A nanobody against a VapC toxin ribonuclease

The target was a VapC toxin family PIN domain ribonuclease from Bacteria candidate phyla.

Target sequence: MRFVLDSYAMISFLQREKGFETVKKAMEKSIQKGQKTLMTTVNWGEVYYIIKREEGARVADAMVEIMDTLPVELLPAGREITRQAAALKSEKKMSYADCFAAAAAIMHKAVLITGDKEFKEVEKEIEIEWI

Starting nanobody, numbered sequentially along the chain: QVQLVETGGGSVQAGDSLTLSCAASERTVAIFKLGWYRQVPGKEREPVAALDIITGDTNYADSVEGRFTISRDNAKNTMYLRMSSLKPEDTAVYYCAAKSYFSDSGEYDYWGQGTQVTVSS

Structure prediction before any mutation:
Amino acid sequence: MRFVLDSYAMISFLQREKGFETVKKAMEKSIQKGQKTLMTTVNWGEVYYIIKREEGARVADAMVEIMDTLPVELLPAGREITRQAAALKSEKKMSYADCFAAAAAIMHKAVLITGDKEFKEVEKEIEIEWI
Amino acid sequence: QVQLVETGGGSVQAGDSLTLSCAASERTVAIFKLGWYRQVPGKEREPVAALDIITGDTNYADSVEGRFTISRDNAKNTMYLRMSSLKPEDTAVYYCAAKSYFSDSGEYDYWGQGTQVTVSS
């Protein structure tokens, strides 16, 4: 079983907020299976701009250093995942960035970890571990 | 498993400077806090300096403030303790330590084996 992190999940981990332990354990489980936890570059970009806006460039760059050491595989926004995300966007009341996380979960048959309630729109399509 | 290795210890005279280095045996995962501790035989290990990688904040023991500086070079995965104006009271075994997001406790997860610093009057 593989996991996908959205920006909510990653920020919860980096800032040691509610859900920190769940995200930590998902990465540990992935390591135990010789795998990496998944995250799209779109959702990675959300983490960066949110932290930079709230905490400034110095803190955001420090968190990039930490993220680069994590057992997380960044999925590029290629045409296939973009088409899947766009199809979701056309049908669901979700941000486009959230649609990328959902598309990754569908395409990789992975469990999405999030606390973002927008993902209720896709509970029938993907398995969600709520934090 | 990550191993921390201290180098740069030795014997010096009071007033001298010395820089300790701490390197990890392999790339560390999710390290967010670094520290230096020291231990005199027969006494408990005491904190000397700490660096929070996220905030950049440093903390020093009162006895070394103004004389010691903790820093790191992320490109080389190396932490440093620059010790200036050394005193005989600074004689101890110095340990580096690191704490990961994957830590299960409030204590540092990784420790070096220590390096001896001896300051003669």
């Amino acid at each position: 079983m593989r996991f996908v992190l959205d920006s909510y999940a990653m920020i919860s981990f980096l800032q040691r907020e509610k859900g920190f332990e769940t995200v930590k354990k998902a990465m540990e489980k992935s390591i135990q299976k010789g795998q990496k936890t998944l995250m799209t570059t779109v959702n990675w970009g959300e983490v960066y701009y949110i932290i930079k806006r709230e905490e400034g460039a110095r803190v955001a760059d420090a968190m990039v250093e930490i993220m680069d050491t994590l057992p997380v595989e960044l999925l590029p926004a290629g045409r296939e995942i973009t088409r899947q995300a766009a199809a979701l966007k056309s049908e669901k009341k979700m941000s486009y960035a959230d649609c990328f996380a959902a598309a990754a979960a569908i395409m990789h048959k992975a469990v999405l970890i999030t606390g973002d309630k927008e993902f209720k729109e896709v509970e029938k399509e993907i398995e969600i571990e709520w934090i | 498993q990550v191993q921390l290795v201290e180098t740069g210890g030795g014997s010096v005279q009071a007033g001298d400077s010395l820089t300790l280095s701490c390197a990890a045996s392999e790339r560390t995962v999710a390290i967010f806090k670094l520290g230096w501790y020291r231990q005199v035989p027969g006494k408990e290990r005491e904190p000397v300096a700490a660096l929070d990688i996220i905030t950049g904040d440093t903390n020093y023991a009162d006895s070394v403030e103004g004389r010691f500086t903790i820093s790191r070079d992320n490109a080389k995965n190396t932490m440093y303790l620059r010790m200036s104006s050394l005193k005989p009271e600074d004689t101890a075994v110095y340990y580096c330590a690191a704490k990961s997001y994957f830590s299960d406790s409030g204590e540092y997860d990784y420790w070096g084996q220590g390096t001896q610093v001896t300051v003669s009057s």

All structures and binding effects here were predicted from computer models, and none was measured.

Round 1. The binder's edits were F to L at position 32, in CDR1, and I to R at position 54, in CDR2. F32 had rested against target R16, while I54 had touched target I66 and hydrogen-bonded through its backbone to target R58. Predicted affinity was severely compromised, and the starting design remained the current lead. The variant could not be placed reliably on the target. Losing an aromatic ring or bringing a positive charge to a hydrophobic contact could each have been responsible.

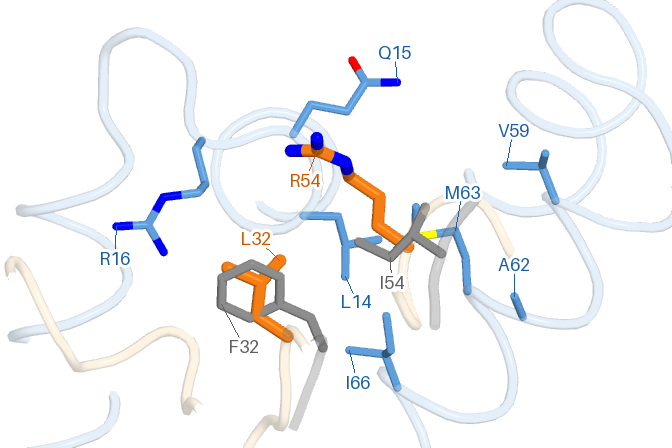
I to R at 54 and F to L at 32 near target R16 and I66, with old side chains gray, new ones orange and target residues blue. Each close-up shows one of several predicted models, with close polar atoms joined by dashes; the text goes by what most predictions agree on, which may be fewer bonds.

Round 2. In CDR3, Y went to I at position 101 and S to A at position 103. Y101 had lain against target F13, L14, R16, F20 and I66, with a hydrogen bond to the L14 backbone; S103 had only grazed target K24. Under these edits, predicted binding was far worse, and both were dropped. No dependable pose emerged. Isoleucine lacks tyrosine's ring and hydroxyl, making position 101 the likelier cause, though the edits were not separated.

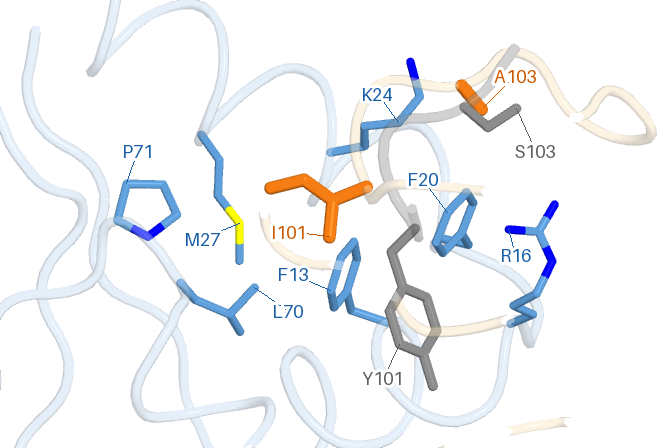
Y to I at 101 and S to A at 103, with target F13, R16, F20 and K24.

Round 3. The edit was V to A at position 29, in CDR1, where valine had brushed target T69. It yielded a binder predicted to be about equivalent to the current lead, and was not kept. A29 still brushed T69, and binder I54 picked up a contact with target M63. Valine's extra methyl groups apparently contributed little here.

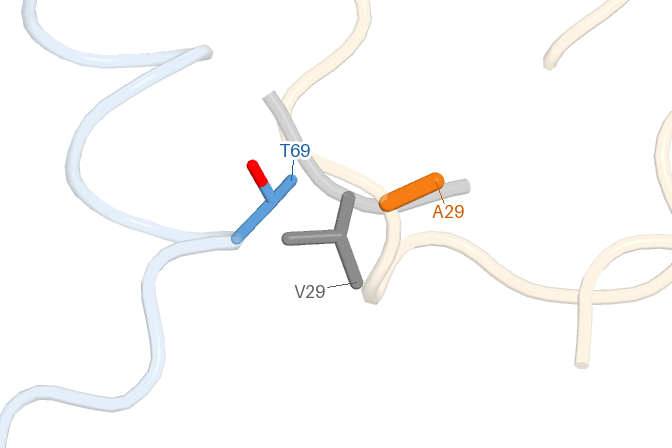
V to A at 29, beside target T69.

Round 4. F to L at position 32 was tried alone, replacing the ring that lay against target R16. The model suggested that this left affinity far lower than before, and the edit was discarded. The complex had no trustworthy arrangement, so this edit could by itself account for round 1. An aromatic face can attract arginine's flat, positively charged end, an interaction that leucine, although hydrophobic, probably could not replace.

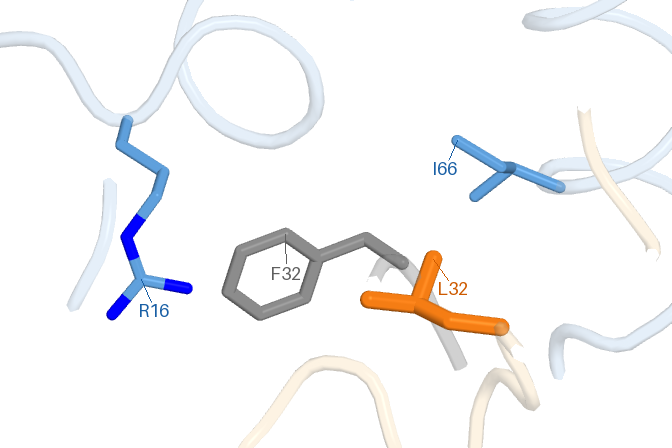
F to L at 32, with target R16 and I66.

Round 5. The edits were T to P at position 55, in CDR2, and K to L at position 99, in CDR3. The T55 backbone had hydrogen-bonded to target R58; K99 had made no lasting target contact. Predicted affinity improved, and the variant became the current lead with both edits. P55 now sat against target E55, while L99 still had no stable partner. Binder I53 gained target I66, and binder I54 gained target L14 and V59. The backbone bonds to R58 disappeared, as did binder N74's contact with target E65. Added hydrophobic packing may have outweighed those losses, but neither edit could be credited alone.

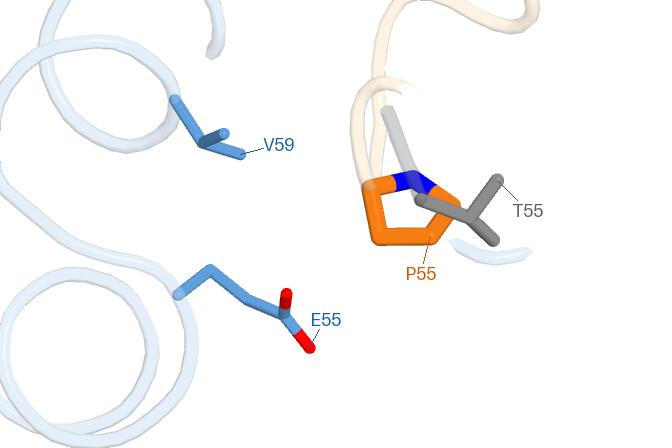
T to P at 55 near target E55 and V59, with the old binder laid onto the new pose.

Round 6. F went to I at position 32, and I to S at position 53, in CDR2. F32 had contacted target R16, and I53 target I66. With this pair, binding was expected to be much worse, so the current lead stood. The model found no convincing placement. Isoleucine, like leucine, offered R16 no ring, and a small polar serine may also have given up the hydrophobic contact with I66.

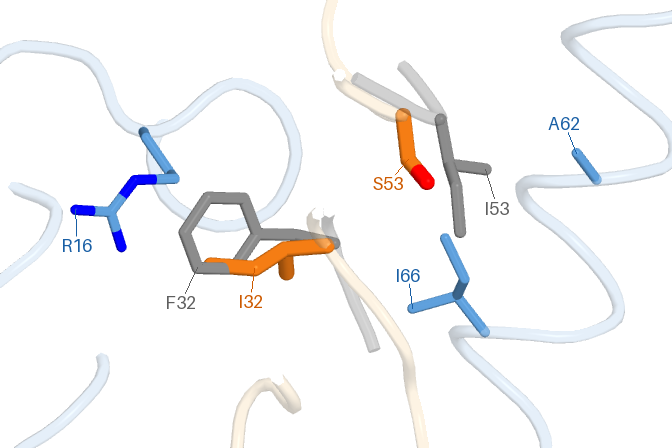
I to S at 53 and F to I at 32, laid onto the earlier pose with target R16, A62 and I66.

Round 7. The edits were V to D at position 29 and Y to D at position 101. V29 had lightly touched target T69, while Y101 had covered the patch around target F13, L14 and F20. Together they yielded a far looser predicted binder and were set aside. Its pose was uncertain. Aspartate is short and costly to strip of water, so it probably suited that largely hydrophobic patch poorly, even with target R16 nearby. The contribution of D29 remained unknown.

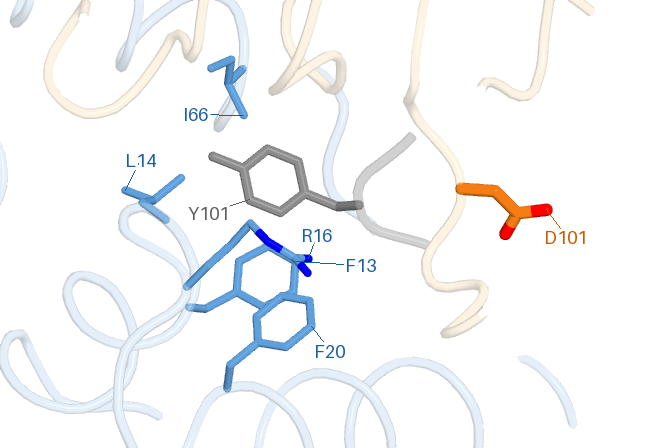
Y to D at 101, laid onto the earlier pose with target F13, L14, R16, F20 and I66.

Round 8. Y to H at position 101 was the only edit, changing the residue that met target F13, L14, R16, F20 and I66. The model put affinity far lower than before, and tyrosine stayed. No reliable complex was predicted. Aromatic character alone was evidently insufficient: the smaller, more polar histidine probably could neither cover the patch nor reach the L14 backbone to hydrogen-bond.

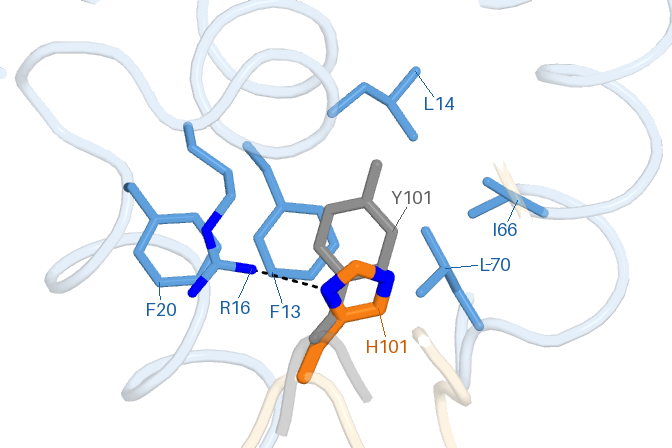
Y to H at 101, among target F13, L14, R16, F20, I66 and L70.

Round 9. In CDR1, A went to W at position 30 and F to T at position 32. A30 had skimmed target I66, T69 and L70, and F32 had leaned on target R16. Predicted affinity was badly compromised, and neither edit was retained. The binder's position was unresolved. Tryptophan may have crowded the target surface, but removing the ring at 32 offered a sufficient explanation.

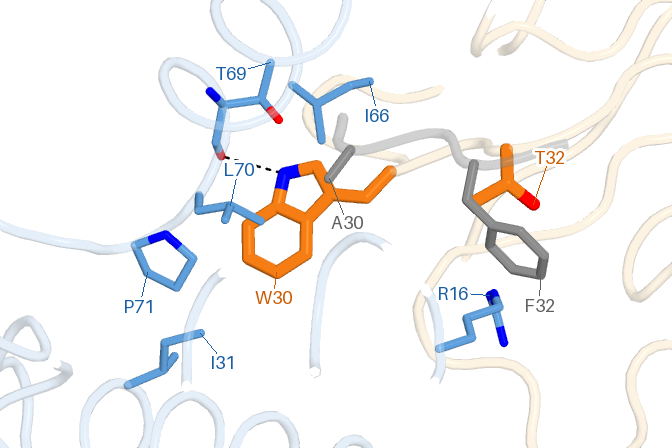
A to W at 30 and F to T at 32, with target R16, I66, T69 and L70.

Round 10. The CDR3 edits were F to Y at position 102 and D to G at position 104. F102 had nestled among target F13, K24, M27, E28, L70 and P71. D104 had formed a salt bridge with K24 while lying near the like-charged E28. Under these edits, modelled binding was far worse, and the current lead was unchanged. No credible pose was obtained. The added hydroxyl may have fitted poorly, or glycine may have hurt by removing the salt bridge and loosening the loop.

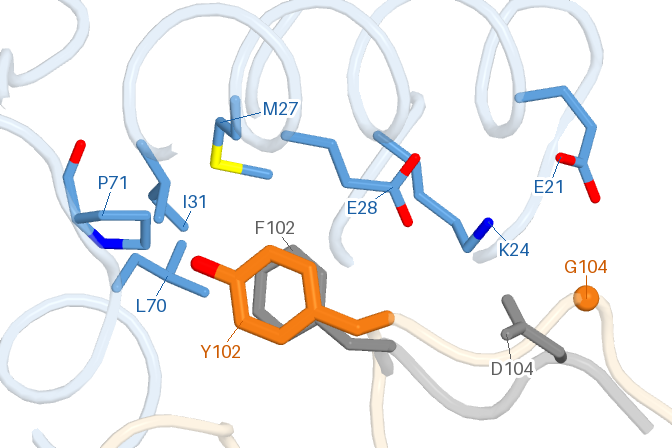
F to Y at 102 and D to G at 104, with target K24, M27, E28 and L70.

Round 11. The edits were I to G at position 54 and F to G at position 102. I54 had touched target L14, V59, M63 and I66, and F102 had occupied the site around target M27 and L70. The pair gave a much looser predicted binder and was rejected. The model could not settle on a placement. Deleting both side chains presumably removed much of the hydrophobic interface, though their separate costs were unknown.

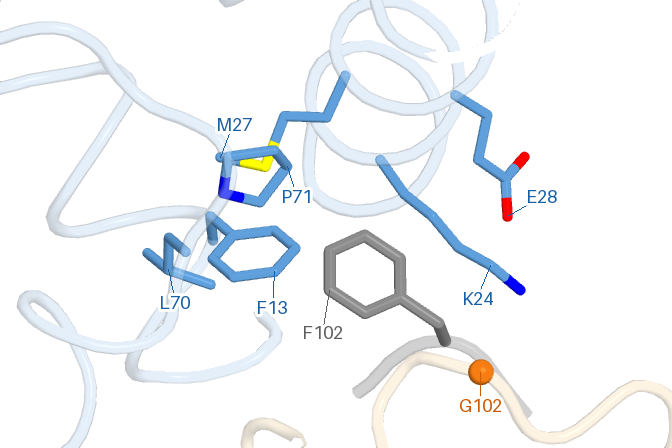
F to G at 102, laid onto the earlier pose with target F13, K24, M27, E28, L70 and P71.

Round 12. F to V at position 102 was made alone, at the residue touching target F13, K24, M27, E28, L70 and P71. The model suggested that affinity fell far below the current lead's, so phenylalanine was kept. The variant had no well-defined pose. Valine preserved hydrophobicity but was probably too short to span the site, pointing to a need for the right size and shape as well.

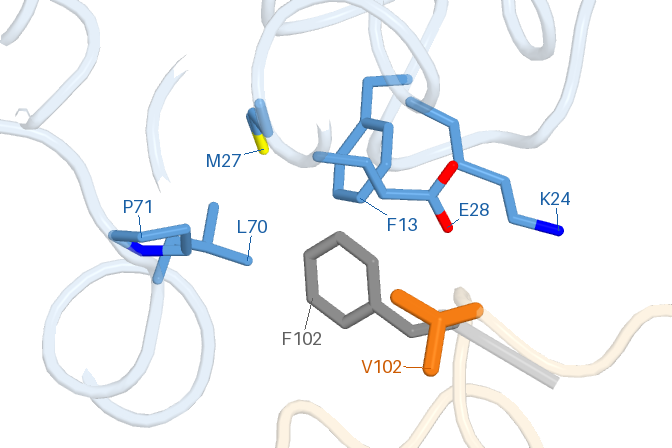
F to V at 102, laid onto the earlier pose with target F13, K24, M27, E28, L70 and P71.

Round 13. The edits were Y to W at position 101 and F to W at position 102. The original rings had covered adjoining target patches, around L14 and F20 and around M27 and L70. Predicted affinity was heavily compromised, and both edits were abandoned. No placement could be trusted. One or both larger rings may have overfilled the space, and W101 also lacked the hydroxyl that had probably bonded to the L14 backbone.

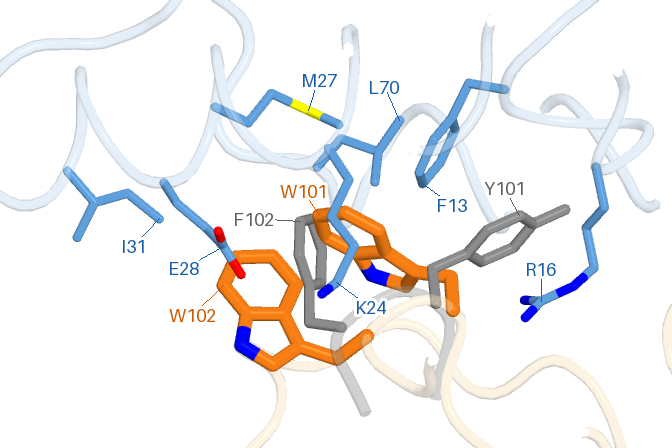
Y to W at 101 and F to W at 102, with target F13, R16, K24, M27 and L70.

Round 14. I went to T at position 31, in CDR1, and P back to T at position 55. I31 had just reached target I66, and P55 had rested on target E55. Under these edits, predicted binding was better, and the variant became the current lead, still carrying L99. T31 kept the light touch on I66, and T55 had no persistent partner. Binder I53 lost target I66, and binder I54 lost target L14 and V59. The contacts did not explain the gain, but proline and the packing that arrived in round 5 were evidently dispensable.

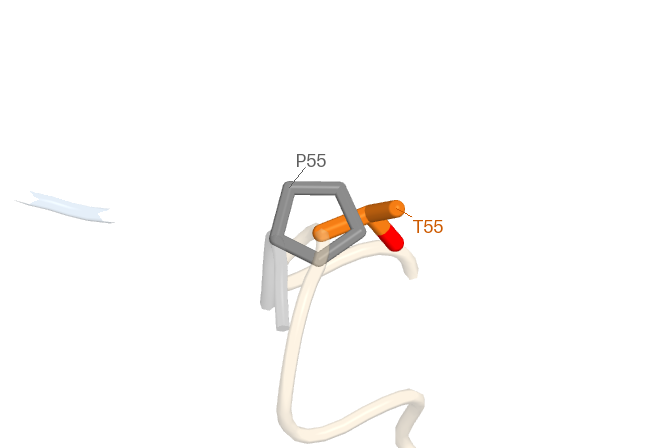
P to T at 55, with the old binder laid onto the new pose and no target residue close enough to draw.

Round 15. The edit was A to G at position 30, whose backbone had hydrogen-bonded to target T69. It yielded a tighter predicted binder, which became the current lead. G30 kept the same bond, so no new contact accounted for the improvement. Losing the methyl group may have eased a close approach to the target or allowed a more comfortable backbone shape.

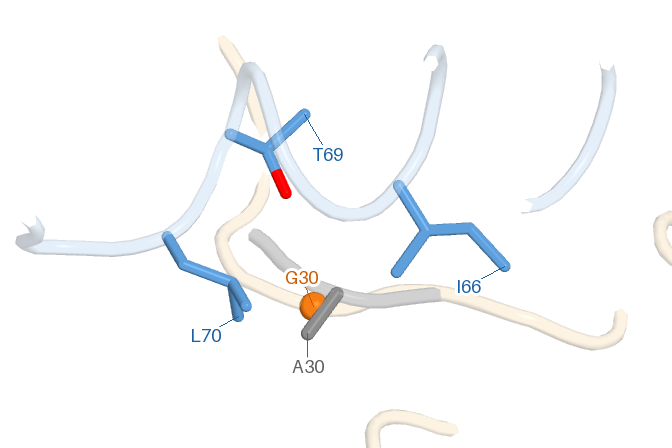
A to G at 30, with target I66, T69 and L70.

Round 16. In CDR1, T went to Y at position 28 and G to S at position 30. T28 had grazed target T69, and the G30 backbone had bonded to it. The model suggested that these edits left affinity much lower, and neither was carried forward. The binding arrangement was uncertain. Serine may have been too large where glycine had outdone alanine, although the bulky Y28 could equally have been responsible.

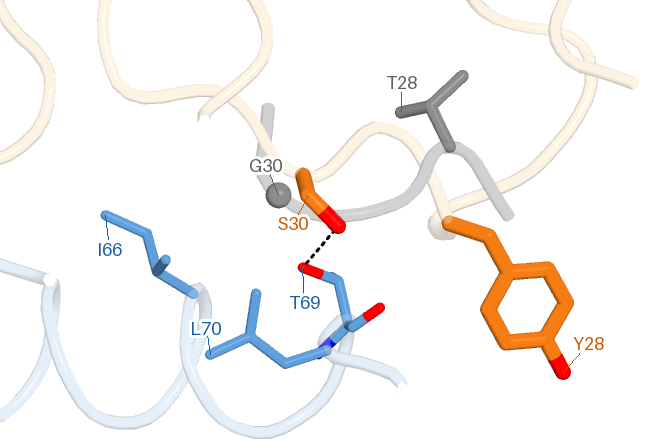
G to S at 30 and T to Y at 28, with target I66, T69 and L70.

Round 17. The edits were G to R at position 30 and F to Y at position 32, replacing the partners of target T69 and R16, respectively. Predicted affinity was sharply compromised, and the current lead stood. No reliable pose was found. A long arginine plausibly crowded the approach to T69. Because the edits came together, whether tyrosine alone could serve at 32 remained open.

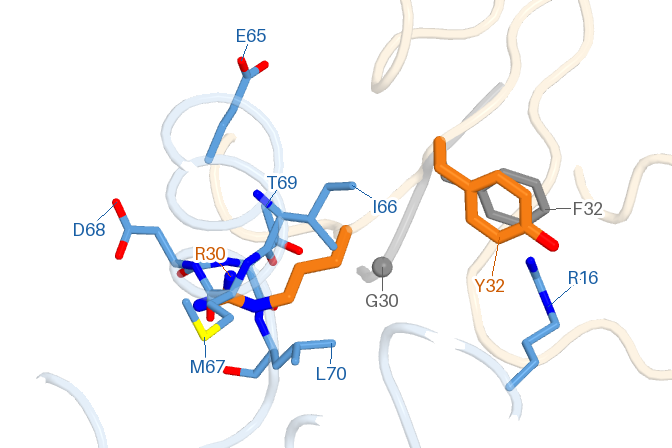
G to R at 30 and F to Y at 32, laid onto the earlier pose with target R16, I66, T69 and L70.

The best design overall came from round 15, carrying A to G at position 30, I to T at position 31 and K to L at position 99. It was predicted to bind far better than the start, with moderate confidence in its modelled interface.

Final sequence: QVQLVETGGGSVQAGDSLTLSCAASERTVGTFKLGWYRQVPGKEREPVAALDIITGDTNYADSVEGRFTISRDNAKNTMYLRMSSLKPEDTAVYYCAALSYFSDSGEYDYWGQGTQVTVSS

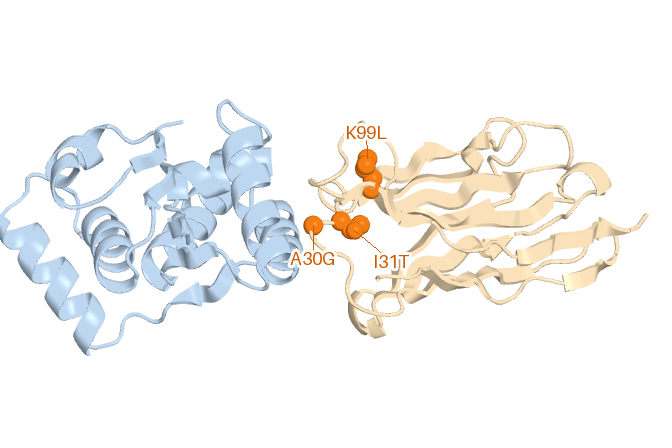
The whole final complex, with the target pale blue, the binder pale orange and side chains that differ from the start as orange spheres.

For this target, the predictions favored a binder anchored by closely fitted aromatic rings. Y101 covered target F13, L14, R16, F20 and I66 and bonded to the L14 backbone; F102 met target F13, K24, M27, E28 and L70; and F32 lay against target R16. Around them, the models favored glycine at binder position 30, bonding through its backbone to target T69. They also retained hydrophobic I54 against target M63 and I66, and salt bridges from framework R72 to target E65 and from D104 to target K24, though none of these was tested alone. T31 and L99 accompanied predicted gains without individual credit.

The predictions argued most clearly against leucine at 32, histidine at 101 and valine at 102, each very costly by itself. On the weaker evidence of paired edits, they also disfavored larger rings at 101 and 102, a negative charge at 101, and anything bigger than alanine at 30.